# Editing an antibody Fv against a Rieske domain-containing protein

The target, a Rieske domain-containing protein from Candidatus Gottesmanbacteria: MSKLIKLAAVSDITNGKMKEYKVEDKRITIANINGSFHAFSALCTHAECSLAGGFLDGKAVTCYCHGAQFDLQTGKVLASPATKPLTIYKVKIEKEDIFVEI

The starting Fv: VH: QVQLVQSGAEVKKPGASVKVSCKASGYTFTDYGINWVRQAPGQGLEWMGWIFPGNGITNYAQKVQGRVTMTADTSTSTAYMDLRSLRSDDTAVYYCARFVPRSKGKDDHVWGQGTTVTVSS VL: DIVMTQTPLSLSVTPGQPASISCKSSQSLENYGPYTRLYWYLQKPGQPPQLLIYKVSNRDSGVPDRFSGSGSGTDFTLKISRVEAEDVGIYYCMQYSRLPVTFGQGTKVEIK

A model of the two together, with the target as the first chain:
């Protein structure tokens, strides 16, 4: 039922950066935090702004629209106004490729 | 009616600091971020950073990181931009602006009138 | 950072004639959700910038229909179908898809 899809190369996303990918009917953002890659639903759950346009602070992402913050390990809301968590996707690194389990 | 009203012009010497205020009215201050944008004489627009007054989270442009502090006083609906260690190339008009991106409907952008800061020896 | 490059930097137009301003981004603006947050501003002398176009092609309230925006990806255009005296000033494109917010260098539009 789940499948692994290659979304990026490790070199595509440098430390402290994020990129959004459209795969099938989903939008998924991958963030690099000190060499650790995190995949999560691309849109802020409050106002549907792209999280890839915001910024990272530790293992949290902040939306630039209304300041909502989410934990990237669990998807939990850390700062309002968002009330719903992000979906977190399992990441698998094989050689220099980033795969995401959907 | 949404308004952003800024403090008056400032003249400073190199090495000093300046604190520009931006008083908001006509909306719930804690619901929207405040951007700071500057414009040197005869030059284009340069984003300096952003604050979300509702939770105090900030993000600063790389060029001014370490020299700028943005704050918000929710009791007076006033945002502040404090720029330290001033240099002559900090001479500019400083704007506060509210950029409201919406997933649906009209985006809403409001600018303050600008505050001229002159840094000269 | 996404660099925004405008051309031309200066434009002198006979009243009633069309004008066209190009804005090119150094990276695609398409990968930041379902909407491309590309904006056009007009700044008249001594005034703050005023919004003309939001999300590539939508006119702000009160903006005449002689202004139109178009484009996608990295290439965006503002057109004025018939330039009037009140259209004089400096036009900026701005992206707000990703922090930091970045502006084009500006295009000065004058009447000749």

Binder residues carry HC for the heavy chain or LC for the light chain, and residues without either label belong to the target. Numbering is sequential along each chain and follows no antibody scheme. All structures and binding effects here are computed, not measured.

The site centres on the target loop Y64, C65 and H66, beside a strand surface formed by F55, T62, G67 and Q69. CDR-H2 covers that surface, while CDR-H1, CDR-H3 and CDR-L3 meet the loop. CDR-L1 lies against helical A52 and G53 and reaches E20, R27 and L43. Each round edits the baseline, the best design so far.

## CDR-L1 and the heavy-chain loops

Round 1 tries HC I57A with LC P34V/Y96F, and predicted binding is weaker. HC I57 lies across F55, T62 and Q69, whereas the short alanine only grazes the latter two. LC V34 meets S50 in place of L43, and LC F96 stays against Y64 but loses its backbone hydrogen bond. The pose also shifts, so lost strand coverage is only one plausible cause.

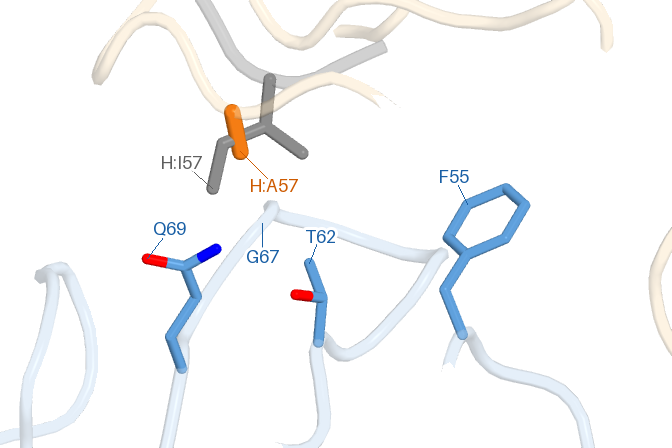
HC I57A beside target F55, T62 and Q69, with the old side chain in gray, the new one in orange and target residues in blue. Each close-up shows one of several predicted models, with close polar atoms joined by dashes; only those that persist from model to model count as bonds in the text.

Round 2 combines HC D31I/N55F with LC G33D. Computed binding drops sharply. In the baseline, HC N55 hydrogen-bonds to the G67 backbone, and the LC G33 backbone bonds to E20 and R27. The variant has no reliable pose to inspect, but phenylalanine cannot make asparagine's bond, and an aspartate near E20 could be both crowded and repelled.

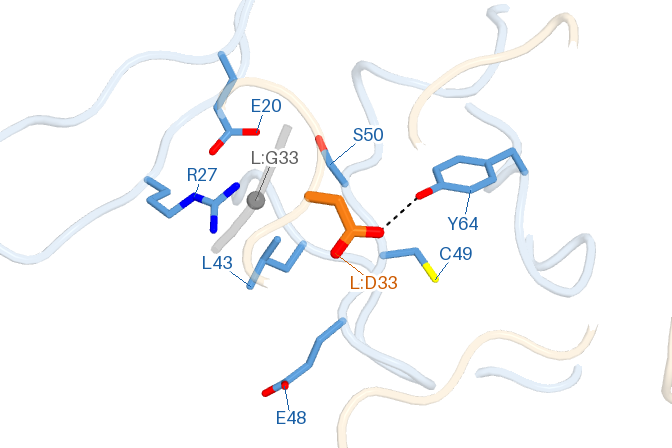
LC G33D among target E20, R27, L43 and S50.

Round 3 brings HC G54R/V100D and LC N31Q, and the modelled interaction gets stronger. Both heavy-chain positions previously lacked a steady partner. Now HC R54 hydrogen-bonds to S80 and HC D100 to H66, while LC Q31 remains peripheral. Reaching these polar loop residues seems to outweigh losing the bond from HC N55 to G67. All three edits enter the baseline.

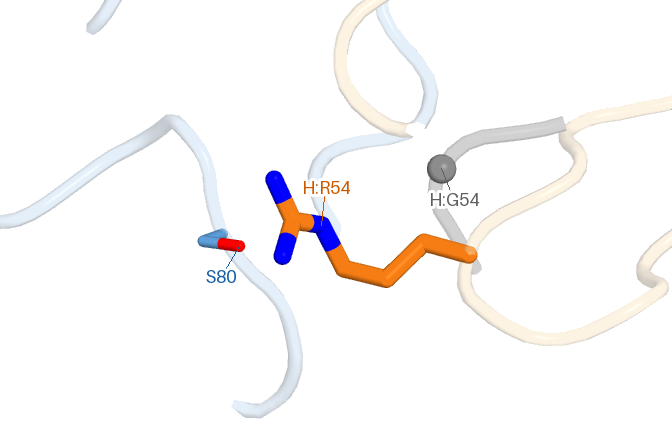
HC G54R with target S80.

In round 4, HC F99Y/P101L with LC G33N comes out far behind in the prediction. The baseline rests HC P101 on C65, with HC F99 at its fringe, and bonds the LC G33 backbone to E20. No dependable pose emerges. Replacing proline and glycine may disturb the shapes of CDR-H3 and CDR-L1.

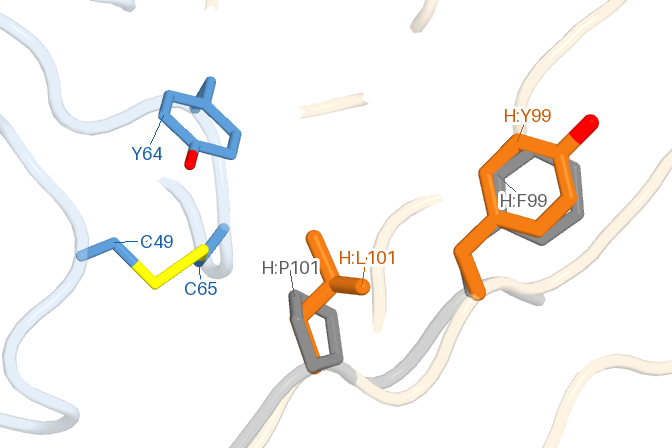
HC F99Y/P101L near target C49, Y64 and C65.

Round 5 tests HC F52Y/P101S with LC Y32L, and the predicted effect is negative. HC Y52 keeps its ring on H66 and G67 and adds a hydrogen bond to the S80 backbone. However, HC S101 only skims C65, and LC L32 covers A52 without G53. An added bond apparently need not repay lost packing.

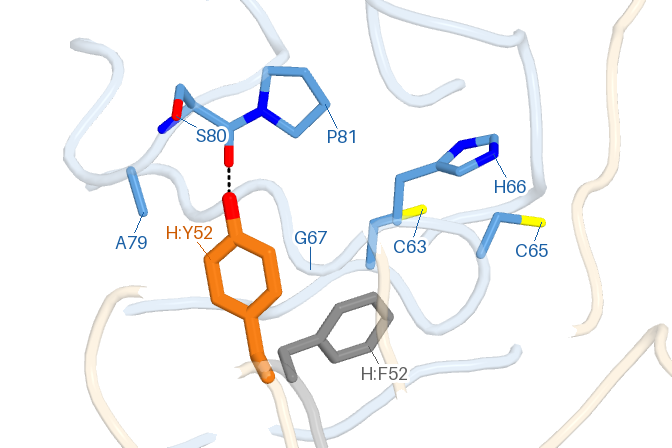
HC F52Y with target H66, G67 and S80.

Round 6 makes HC Y32D/R102S. Computed binding goes up, and both edits are kept. HC D32 gives up tyrosine's packing on H66, and HC S102 merely brushes A47, so the direct contacts explain little. The benefit may be indirect, since HC P101 now meets H66 and HC N55 regains its bond to G67.

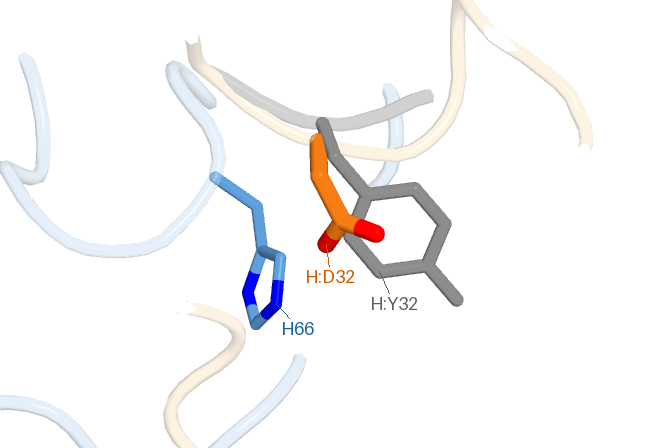
HC Y32D beside target H66.

## Around target G53, F55 and Y64

Round 7 introduces LC P34V/S97V/R98Q, and the modelled interaction gets weaker. LC V34 leaves L43, and LC V97 loses a backbone hydrogen bond to Y64. LC Q98 still touches G53 and removes a positive charge near K17. That should be favorable, which suggests the cost lies with one or both valines.

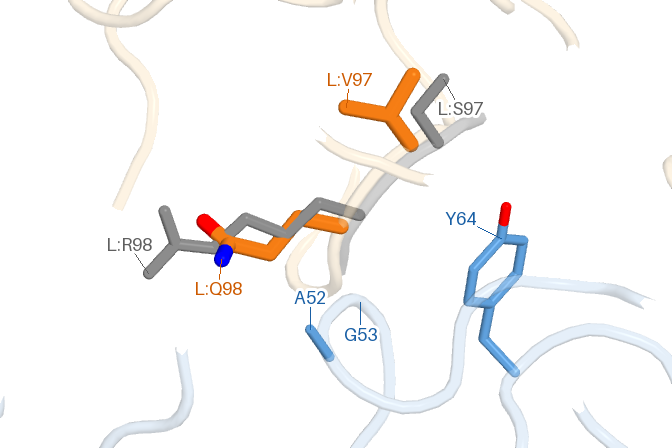
LC S97V/R98Q near target A52, G53 and Y64.

Round 8 pairs HC T58M with LC G33Q/R37I. Predicted binding is much weaker. LC Q33 lies against S50 and loses the backbone bond to E20. LC R37 both hydrogen-bonds to Y64 and leans on it, while the shorter, nonpolar isoleucine does neither. HC M58 stays marginal, pointing to the light-chain edits as the likelier cause.

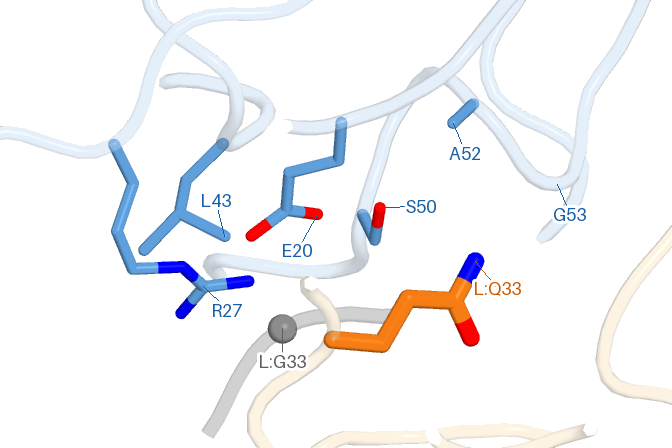
LC G33Q among target E20, R27, S50 and A52.

With HC F52H/I57R in round 9, the predicted effect is strongly negative. HC H52 stays on H66 and G67 and bonds to the H66 backbone, but leaves C65. HC R57 abandons F55, T62 and Q69 for a salt bridge with target D57. Polar groups pay to shed water, so these bonds may be poor substitutes for hydrophobic coverage.

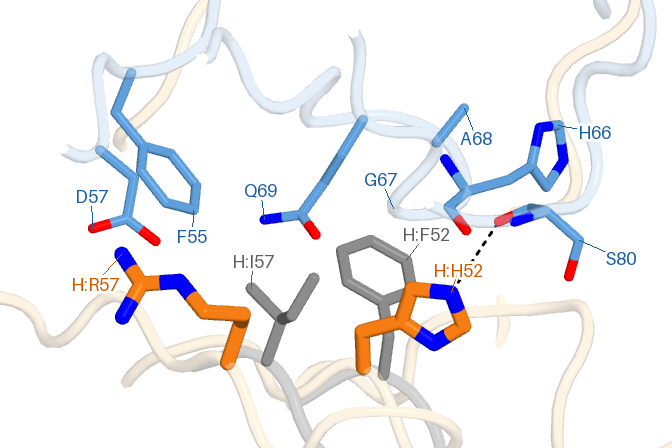
HC F52H/I57R with target F55, D57, H66 and Q69.

Round 10 tries LC R37G/S97G/L99I, and computed binding goes down. Both glycine positions lose their hydrogen bonds to Y64. LC I99 keeps the backbone bond to G53 and the contact with Y64, but no longer covers F55. Looser support around these aromatic target residues is a reasonable explanation.

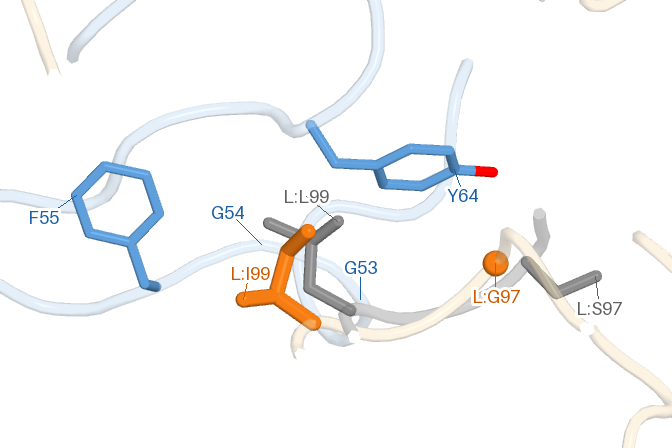
LC S97G/L99I beside target G53, F55 and Y64.

Round 11, HC F52S with LC Y96W, comes out behind in the prediction. Serine hardly reaches the surface that HC F52 covers from C65 to G67. LC W96 adds contact with C65 but lacks the tyrosine hydroxyl, and the bond to the Y64 backbone goes with it. Either loss could matter.

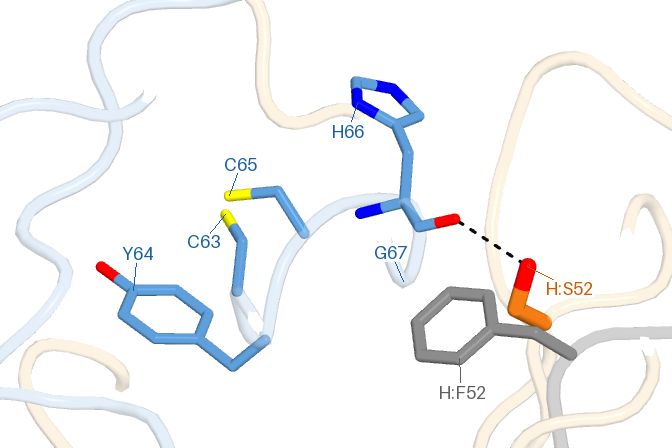
HC F52S facing target C65, H66 and G67.

Round 12 combines HC W50I with LC Y32F/R98M, and predicted binding is stronger. LC F32 covers A52 and G53 without needing a hydroxyl. LC M98 holds G53 without placing a like charge near K17. HC I50 gives up tryptophan's packing on F55 and Y64, while HC R54 gains P81 and HC N55 gains A79. Charge relief and a resettled CDR-H2 may both contribute. This becomes the baseline.

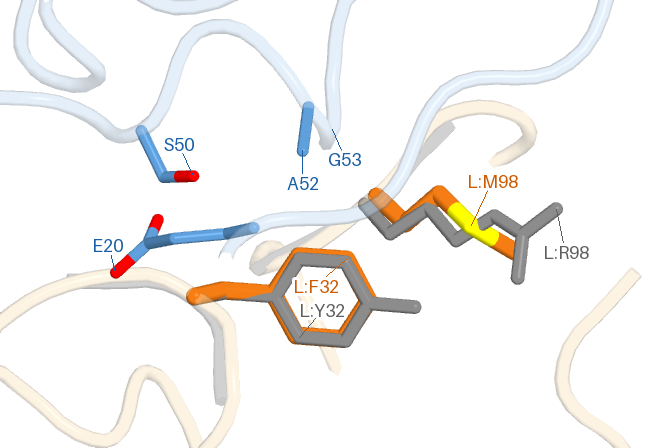
LC Y32F/R98M near target A52 and G53.

## The rim and the central contacts

Round 13 makes HC D31S/S103N, leaving computed binding about the same. HC S31 grazes H66 much as aspartate does. HC N103 turns a glancing contact into hydrogen bonds with the backbones of A47 and E48, perhaps only replacing bonds to water. Neither edit is kept.

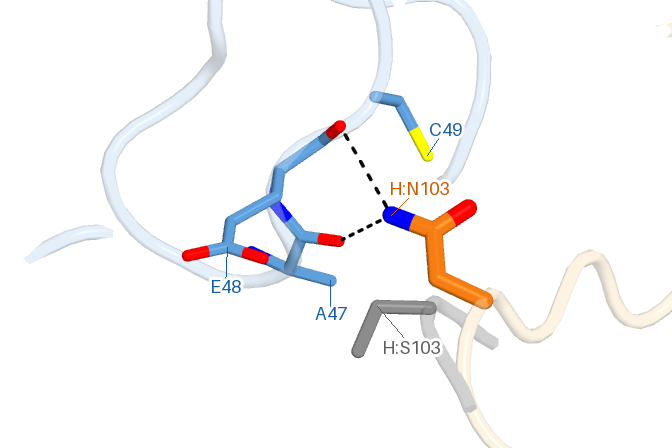
HC S103N with target A47, E48 and C49.

Round 14 tests HC F52V/N55T with LC Y35F. The modelled interaction gets far weaker. HC V52 retains G67 but loses Y64 and H66, and HC T55 loses the G67 backbone bond and its hold on A79. Nearby HC I57 slips off T62 and Q69. LC F35 remains at the fringe of E48, so the damage probably lies in CDR-H2.

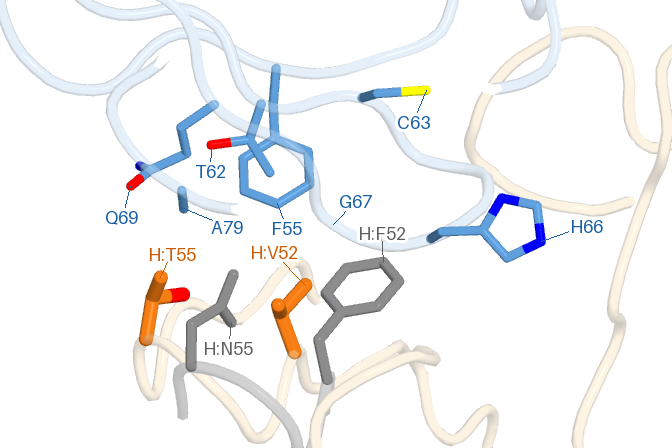
HC F52V/N55T among target H66, G67, Q69 and A79.

For round 15, HC D32S with LC Q31F/S97Y, the predicted effect is negative. In this baseline HC D32 hydrogen-bonds to H66, which serine fails to reach. LC F31 gains contact with E20 and LC Y97 a backbone bond to Y64, but LC F32 leaves A52 and G53, and LC G33 loses E20. The added rings may displace CDR-L1.

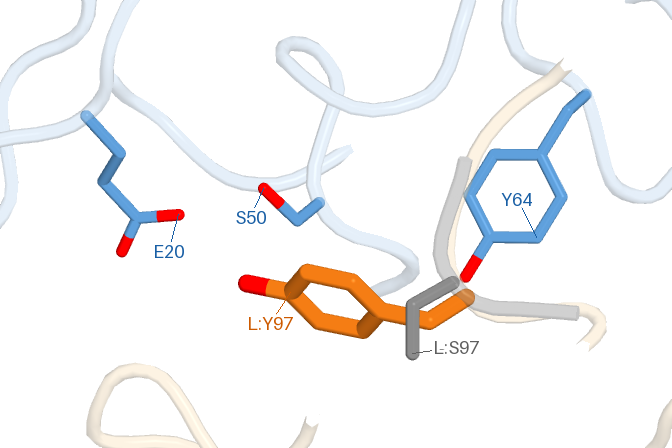
LC S97Y near target E20, S50 and Y64.

Round 16 brings HC S103T and LC S97V/M98S. Predicted binding is essentially unchanged, and the baseline stays. HC T103 and LC V97 touch the target as lightly as the serines do, and LC S98 still meets G53, so a long side chain seems unnecessary there. Tolerance of LC S97V here also casts suspicion on LC P34V in round 7.

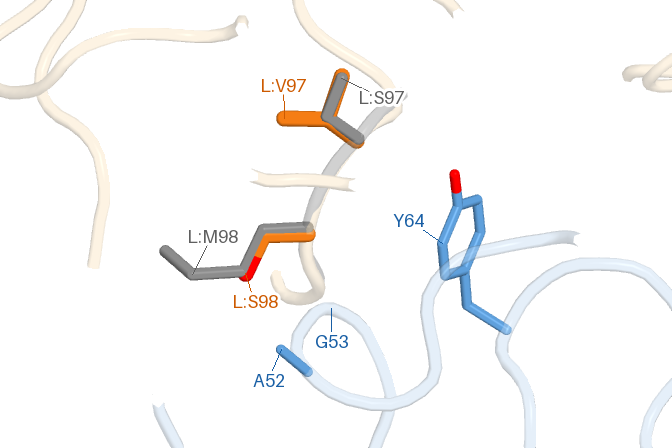
LC S97V/M98S beside target A52, G53 and Y64.

Round 17 joins HC I57Q/D100E with LC G33S, and computed binding falls. HC Q57 only skims F55, T62 and Q69, HC E100 loses a faint contact with H66, and LC S33 loses the backbone bond to E20. As before, reduced strand coverage and a disturbed CDR-L1 are likely causes.

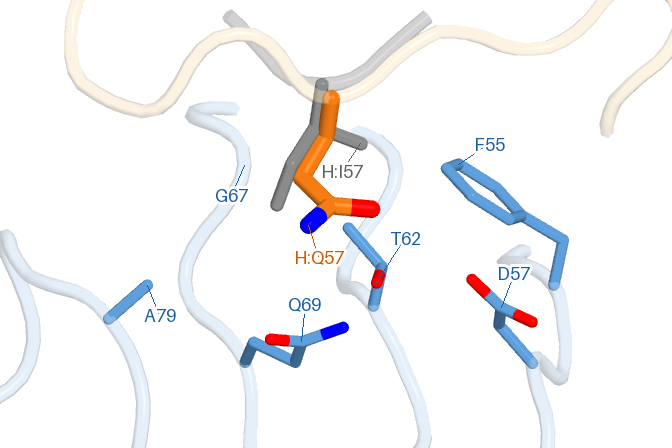
HC I57Q facing target F55, T62 and Q69.

## The whole interface

The best design comes from round 12 and carries HC Y32D/W50I/G54R/V100D/R102S and LC N31Q/Y32F/R98M. Its predicted binding is far stronger than that of the starting Fv, and its interface is modelled with confidence.

Its sequence: VH: QVQLVQSGAEVKKPGASVKVSCKASGYTFTDDGINWVRQAPGQGLEWMGIIFPRNGITNYAQKVQGRVTMTADTSTSTAYMDLRSLRSDDTAVYYCARFDPSSKGKDDHVWGQGTTVTVSS VL: DIVMTQTPLSLSVTPGQPASISCKSSQSLEQFGPYTRLYWYLQKPGQPPQLLIYKVSNRDSGVPDRFSGSGSGTDFTLKISRVEAEDVGIYYCMQYSMLPVTFGQGTKVEIK

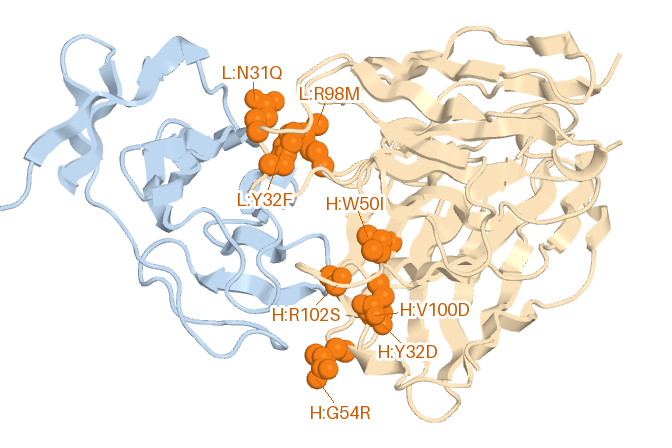
The final complex, with the target in pale blue, the binder in pale orange and side chains that differ from the start as orange spheres.

Because every round changes several residues, preferences at single positions are inferences. On the heavy chain, the predictions favor hydrophobic coverage at the centre: the ring of HC F52 over Y64, H66 and G67, branched HC I57 across F55, T62 and Q69, and HC P101 against C65. Around these they favor polar side chains, with HC D32 bonding to H66, HC N55 bonding to the G67 backbone and long HC R54 reaching S80 and P81.

On the light chain, they favor an aromatic ring at LC 32 over A52 and G53, glycine at LC 33 for the backbone bond to E20, and proline at LC 34 against L43. Y64 is best held by LC R37, LC Y96 and LC L99, which combine hydrogen bonding with packing. A neutral residue suits LC 98 near K17, while HC 31 and HC 103 tolerate small polar alternatives.

The predictions disfavor every tested design that adds a side chain at LC 33, replaces either contacting proline, removes LC R37, or makes HC 52 or HC 57 smaller or more polar. They favor new hydrogen bonds and salt bridges only when that central packing survives.